Student: How does the starting design, a 64-residue minibinder, sit on its target, the transcriptional repressor PaaX-like central Cas2-like domain-containing protein from the Parcubacteria group?

Target: MSIVTEILEELWEIKLSYKGVPTRALFISVPWEDAKSYKSTLYRMHKKGFVHKETNGWKITKSGKEYLSKQKKLFIQFDSPFTKSSPKNLLLMFDVPEERNSERQWLRFHLKRFNYYMIQKSVWVGPSPLPSKFKSYLKELKLDRCIKIFKLAKPYKVN

Starting binder: DELEKAMEILLEILRENSDFKFEDEDGEKYTIKDVIDMAIKSADSPEEREFWKRALKEVEEEEQ

In silico complex, binder last:
Amino acid sequence: MSIVTEILEELWEIKLSYKGVPTRALFISVPWEDAKSYKSTLYRMHKKGFVHKETNGWKITKSGKEYLSKQKKLFIQFDSPFTKSSPKNLLLMFDVPEERNSERQWLRFHLKRFNYYMIQKSVWVGPSPLPSKFKSYLKELKLDRCIKIFKLAKPYKVN
Amino acid sequence: DELEKAMEILLEILRENSDFKFEDEDGEKYTIKDVIDMAIKSADSPEEREFWKRALKEVEEEEQ
Repeated sequence: MSIVTEILEELWEIKLSYKGVPTRALFISVPWEDAKSYKSTLYRMHKKGFVHKETNGWKITKSGKEYLSKQKKLFIQFDSPFTKSSPKNLLLMFDVPEERNSERQWLRFHLKRFNYYMIQKSVWVGPSPLPSKFKSYLKELKLDRCIKIFKLAKPYKVN
Repeated sequence: DELEKAMEILLEILRENSDFKFEDEDGEKYTIKDVIDMAIKSADSPEEREFWKRALKEVEEEEQ
């Protein structure tokens, strides 16, 4: 977990703190180098708009909450509504950039869970319809831009 | 072997559906060659690109 994510979680979880200062920062005895690392990270996060400095400490912003939420979204998993006998009538093709490898692996995990059959790495055939919440989540991750789906009139039968 | 099996499966799917056009979620319709062209453009590796180019050649030869 990155130091940025740790700081954001601390600020979010202690928003009930009287002074808005992270509890760990108040009670942690840290070496000088560690203290400088946190301070410089906080100022960089401030410049990015993830945190705001107030008279009684740092607070997480809406933008910071959105950033933290996106970092955690790749752990959300969806259950399959399909069985192995579900007709495979969607041809699904994706082109996820190499720098987004974790998102590509998350997508492949779900295609396997949904009983999609892999024809080759980026081309799959499987049942319909994809759950609406799963499709909405693809839009949140901006993976929908990387995916093309074609409905097949004749389902593929795996021999 | 595995690529050959994948090619056979792909061509089976595409041929079985060629008479009905391929329809995306927006209702736009695509030919078999359109789908293959899109796959060529989205290929991540030379091996994947050659796989799709071979599929295109197979489809074109059948139409000749």

Tutor: Its first helix lays Ala6, Ile9 and Ile13 on a patch formed by target Tyr117, Ile119, Val125, Leu152 and Tyr156. Binder Glu23 pairs backbone to backbone with target Lys151, while binder Phe22, Tyr30, Val35 and Met38 surround target Phe150. In the third helix, Phe51 and Trp52 meet target Gln120. Everything here is computational: structures and outcomes come from prediction, not from an assay.

Student: Does the binder swap M38E help or hurt?

Tutor: It hurts predicted binding. Met38, in the second helix, rests on target Lys148 and Phe150, and with glutamate the binder has no reliable placement. A charge probably suits that aromatic surface poorly.

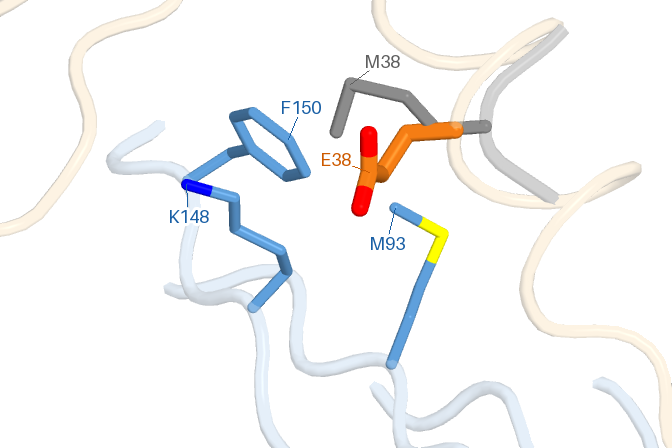
M38E is shown with the old side chain in gray, the new one in orange, and target Met93, Lys148 and Phe150 in blue. Here and below, any dashes link polar atoms that lie close in one sampled model; the discussion ignores those that don't recur across predictions.

Student: Which way do F20E, S42A and D44E together shift affinity?

Tutor: Neither way; predicted affinity is about unchanged, so the starting design stays. Among these loop positions, Glu20 gives up phenylalanine's contacts with target Ala153 and Lys154, Ala42 stays against target Asp95, and Glu44 forms salt bridges to target Arg108 as well as Arg104. Gains and losses may cancel.

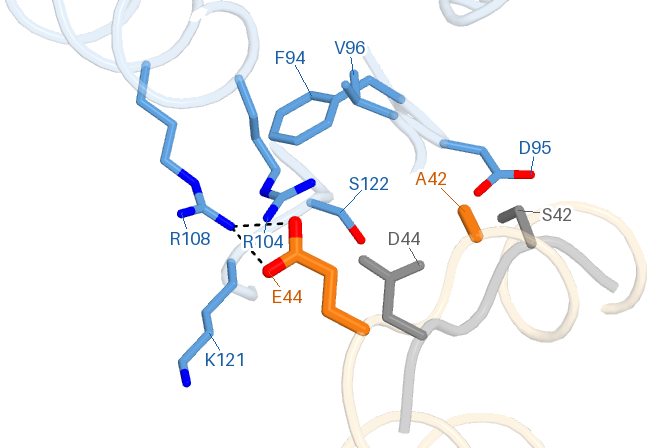
S42A and D44E are shown with target Asp95, Arg104 and Arg108.

Student: Would K5R, D44E and W52L improve on the best design so far?

Tutor: No, the predicted change is lateral. Arg5 loses a faint touch on target Tyr117, and Leu52 loses tryptophan's contacts with target Gln120 and Val123. The longer Glu44 adds target Arg108, Lys121 and Ser122 as partners, perhaps compensating.

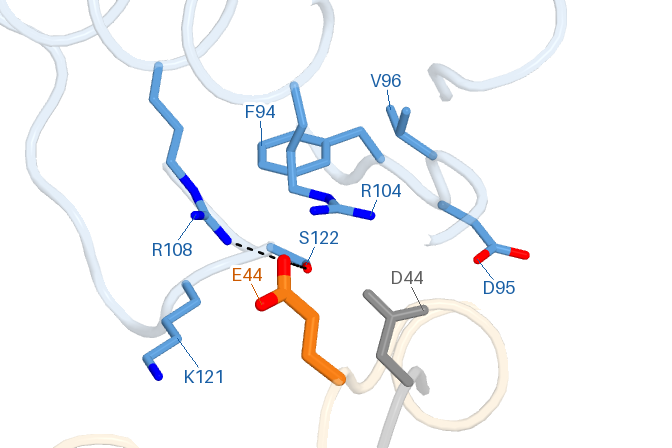
D44E is shown with target Arg104, Arg108, Lys121 and Ser122.

Student: True or false: N17W weakens binding.

Tutor: True, it is predicted to be far weaker. Asn17, in the first helix, hydrogen-bonds to the backbone of target Ala153 and Lys154. Bulky tryptophan probably cannot reproduce that small amide's fit, and no convincing complex emerges.

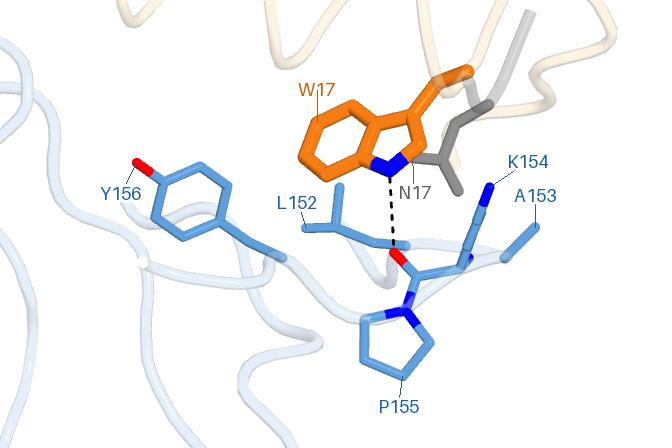
N17W is shown with target Leu152, Ala153 and Lys154.

Student: Does L14D outperform the best design so far?

Tutor: No, it underperforms badly in the prediction. Leu14 only grazes target Leu91, so direct contact hardly explains why the placement becomes uncertain. Aspartate may disturb the first helix or its packing within the binder.

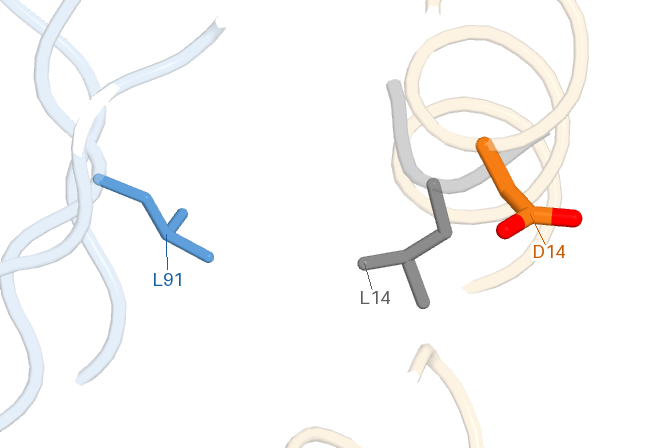
L14D is shown with target Leu91.

Student: After E16V and E23D, is the binder better or worse?

Tutor: It is expected to bind far worse, with no dependable pose. Glu16 only brushes target Lys154, while Glu23 makes the backbone pairing with target Lys151. Aspartate favors strands less and might loosen that pairing, but this step cannot separate the swaps.

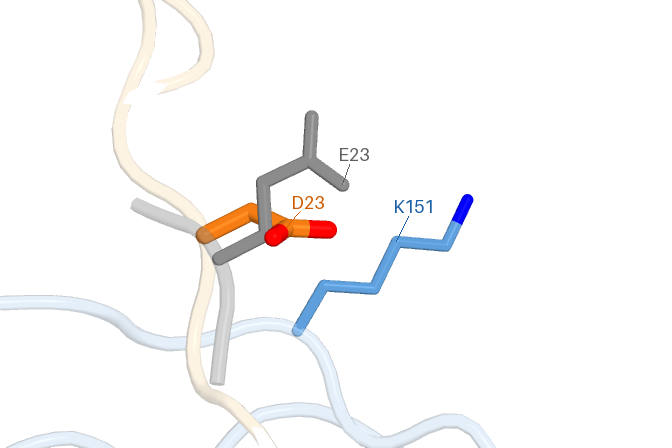
E23D is shown with target Lys151, the variant laid onto the earlier design's pose.

Student: Do K5R, E25S and Y30N help or hurt?

Tutor: They hurt predicted binding greatly, leaving the pose uncertain. Lys5 hardly meets the target, but loop residue Glu25 forms a salt bridge with target Lys135, and strand residue Tyr30 hydrogen-bonds to target Lys148 and leans on Phe150. Losing the charge, the ring or both could be responsible.

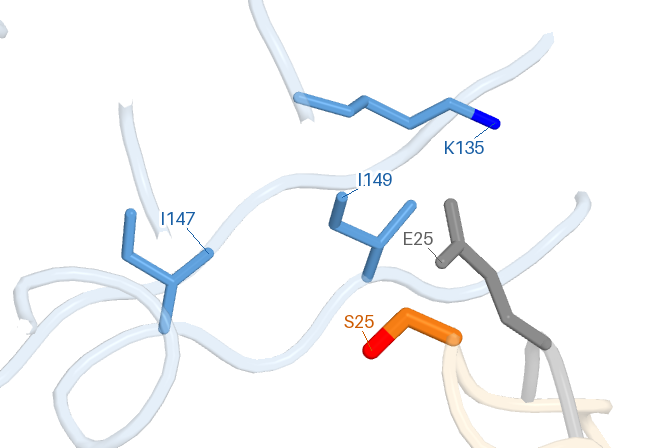
E25S is shown with target Lys135 and Ile149.

Student: Which way do A6G, F20E and D34E move affinity?

Tutor: Upward; predicted affinity rises, and all three carry forward. Gly6 only skims target Ile119 and Gln120, where alanine rested on Ile119. Glu20 loses the ring's contacts, and position 34 has no steady partner before or after. Binder Leu10 gains contact with target Leu91, so the first helix may settle differently, but no single swap can take the credit.

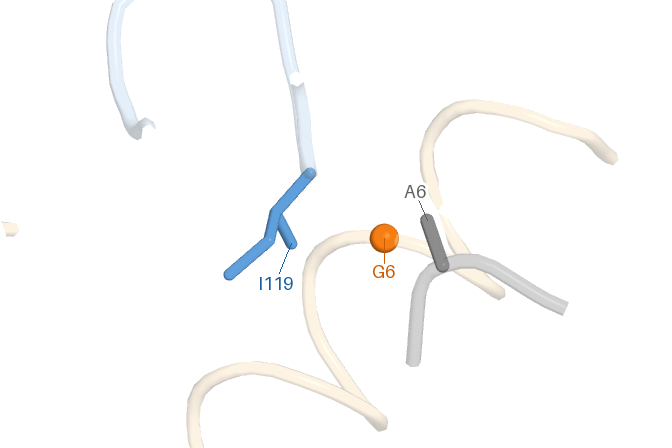
A6G is shown with target Ile119.

Student: Would adding I9R improve this new design?

Tutor: No, it is a predicted setback. Ile9 lies against target Ile119 and Tyr156. Arginine keeps Tyr156 and hydrogen-bonds to target Tyr117 but loses Ile119, suggesting that nonpolar packing is worth more here than the added bond.

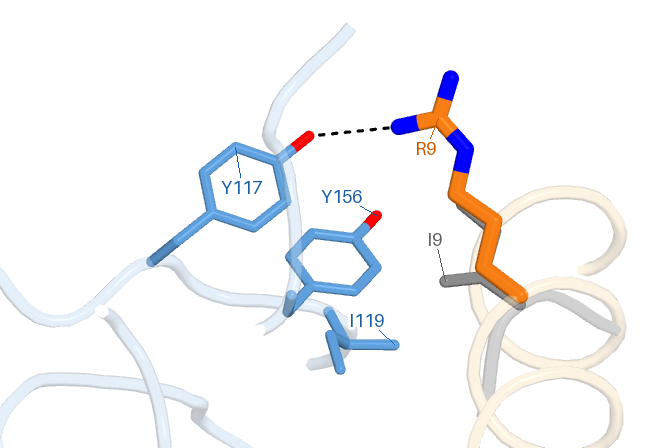
I9R is shown with target Tyr117, Ile119 and Tyr156.

Student: True or false: L10R with E16V strengthens binding.

Tutor: False, modelled binding weakens. Position 10 trades nonpolar contacts with target Leu91 and Val123 for contact with Ile119 and hydrogen bonds to its backbone and to Gln120. Val16 settles against target Lys154. Putting a charge in leucine's greasy site may be the cost, though valine could also strain the helix.

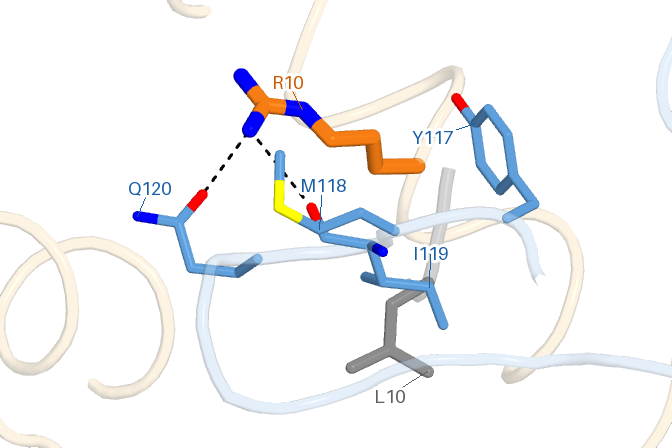
L10R is shown with target Ile119 and Gln120, the old binder laid onto the new pose.

Student: Does the variant with E25R and Y30H outperform the best design so far?

Tutor: No, it is predicted to fall far short, with no trustworthy placement. Arginine puts a positive charge where Glu25 paired with target Lys135, and histidine offers target Lys148 and Phe150 a smaller ring than tyrosine. Either could be damaging.

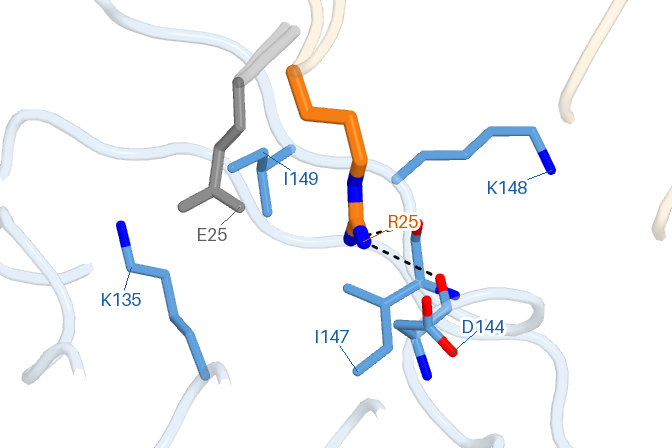
E25R is shown with target Lys135, Lys148 and Ile149.

Student: After M7Y, L10V and E16A, is binding worse or better?

Tutor: Computed binding is far worse, and the pose is unresolved. Met7 and Glu16 only graze target Gln120 and Lys154, respectively, while Leu10 reaches target Leu91 and Val123. Valine is shorter and less suited to a helix, but the other swaps may contribute.

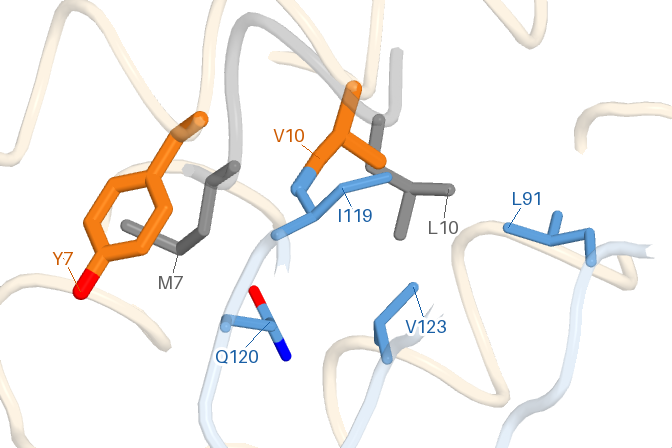
L10V and M7Y are shown with target Leu91, Ile119, Gln120 and Val123.

Student: Do S42A and D44E help or hurt at this step?

Tutor: They help predicted binding greatly, and both are kept. Ala42 stays against target Asp95, and Glu44 forms a salt bridge with target Arg104, whereas Asp44 has no steady partner in the preceding design. The extra reach may matter. Elsewhere, binder Glu12, Glu20 and Phe51 gain contacts, while Leu10 and Asn17 lose some. The same pair is neutral alongside F20E in the starting design, so its value seems to depend on the surrounding sequence.

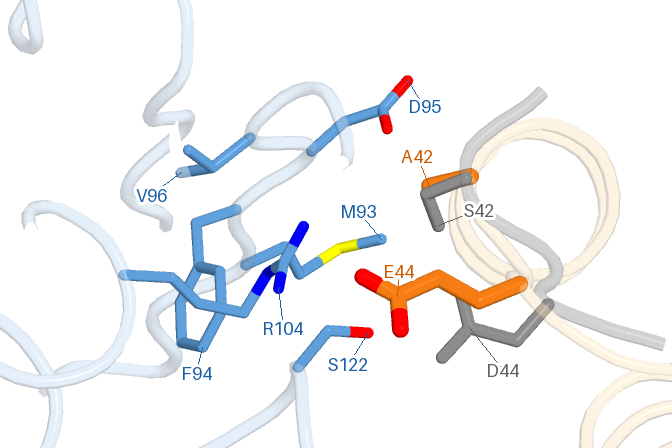
S42A and D44E are shown with target Asp95, Arg104 and Ser122.

Student: Which way does M38E shift affinity in this background?

Tutor: Downward; predicted affinity drops again. Glu38 keeps contact with target Phe150 but loses Lys148 despite their opposite charges. Methionine probably suits the ring and the lysine's hydrocarbon stem better.

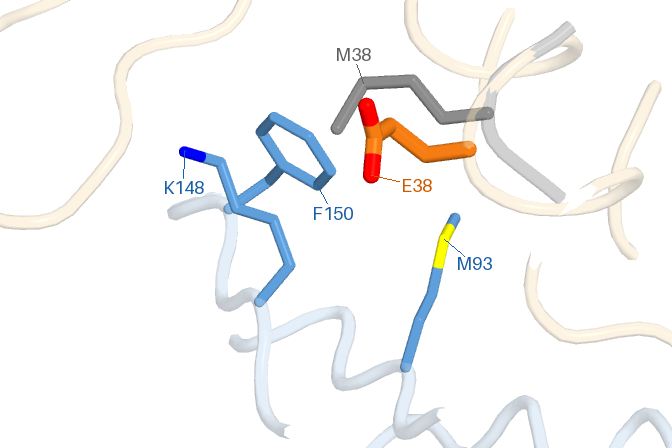
M38E is shown with target Met93, Lys148 and Phe150.

Student: Would L3V improve on the best design so far?

Tutor: Yes, it is a predicted improvement, and it carries forward. Neither leucine nor valine at this early helix position steadily touches the target, so the contacts do not explain the gain.

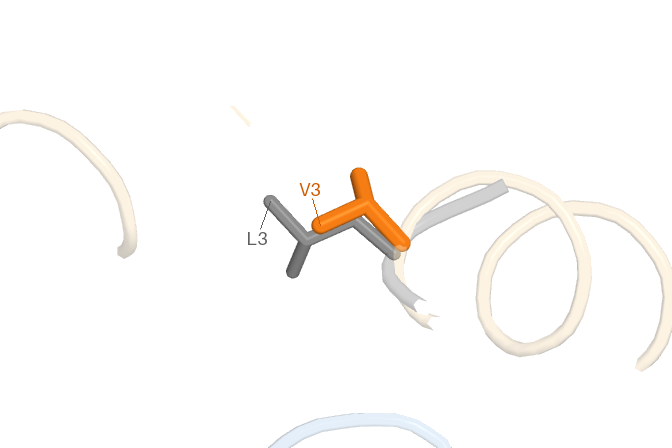
L3V is shown with no target residue close enough to draw.

Student: True or false: M7A makes this a weaker binder.

Tutor: True, it is expected to be much weaker. Met7 has no steady target contact here, and alanine only brushes target Gln120. Yet contacts change along the helix: binder Glu12 loses target Tyr156 and binder Ile13 loses target Val125, while Leu10 and Asn17 gain partners. Methionine may help position that helix.

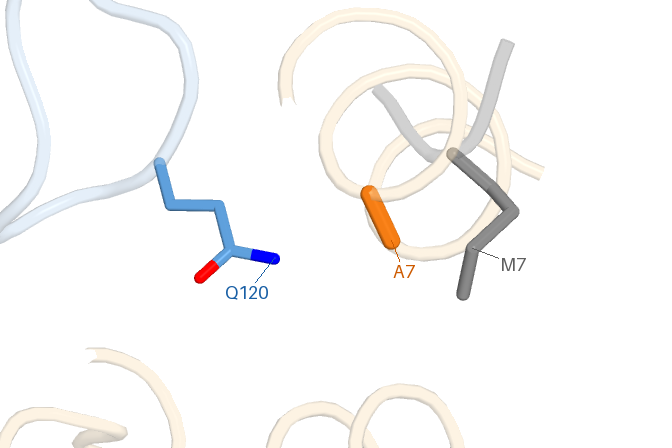
M7A is shown with target Gln120, the old binder laid onto the new pose.

Student: Does I9R with Y30N outperform the best design so far?

Tutor: No, it is predicted to underperform by a wide margin. Arg9 keeps target Tyr156 but loses Tyr117 and Ile119, and Asn30 keeps target Phe150 but loses Lys148. The binder also shifts, plausibly because both patches lose packing at once.

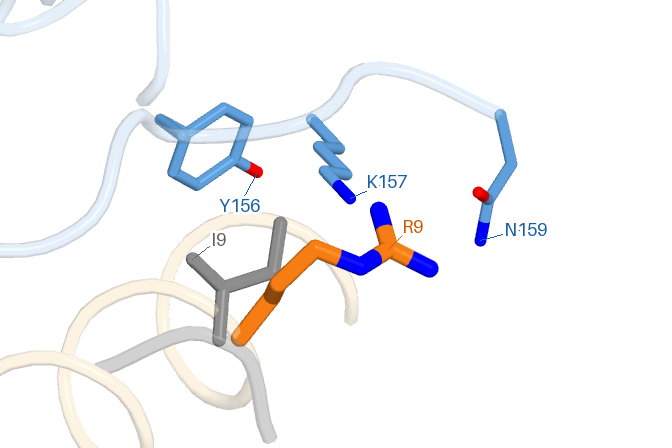
I9R is shown with target Tyr156, Lys157 and Asn159, the old binder laid onto the new pose.

Student: Which design is best overall?

Tutor: The one carrying L3V, A6G, F20E, D34E, S42A and D44E. It has a confidently modelled interface and is predicted to bind far better than the start.

Final binder: DEVEKGMEILLEILRENSDEKFEDEDGEKYTIKEVIDMAIKAAESPEEREFWKRALKEVEEEEQ

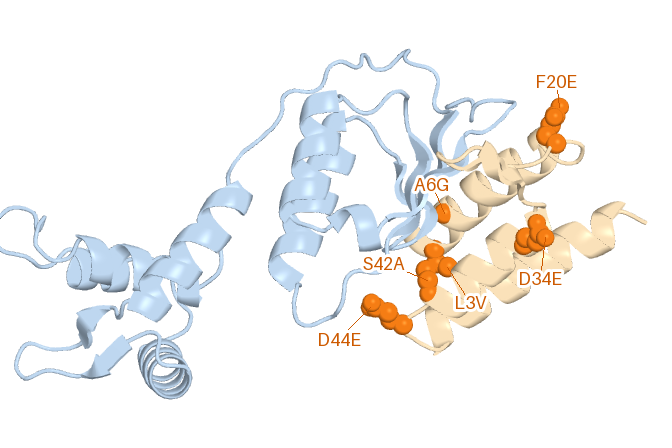
The final complex is shown with the target in pale blue, the binder in pale orange, and side chains that differ from the start as orange spheres.

Student: What does this target want from a binder?

Tutor: The predictions favor nonpolar side chains at binder positions 9, 10 and 13, over the patch running from target Ile119 to Tyr156, and aromatic or nonpolar ones at 22, 30, 35 and 38 around target Phe150. They favor a small amide at 17 for the target's backbone, a strand through 23, and acids at 24 and 25 facing target Lys148 and Lys135. Several of these preferences rest only on contacts or on combined swaps.

Alanine at 42 with glutamate at 44 is favored in the later background, although Glu44 ends up near the like charge of target Asp95, so a salt bridge is an uncertain explanation. The predictions argue against arginine at 9, acids at 14 or 38, tryptophan at 17 and alanine at 7. Even a binder residue that scarcely meets the target can be costly to replace.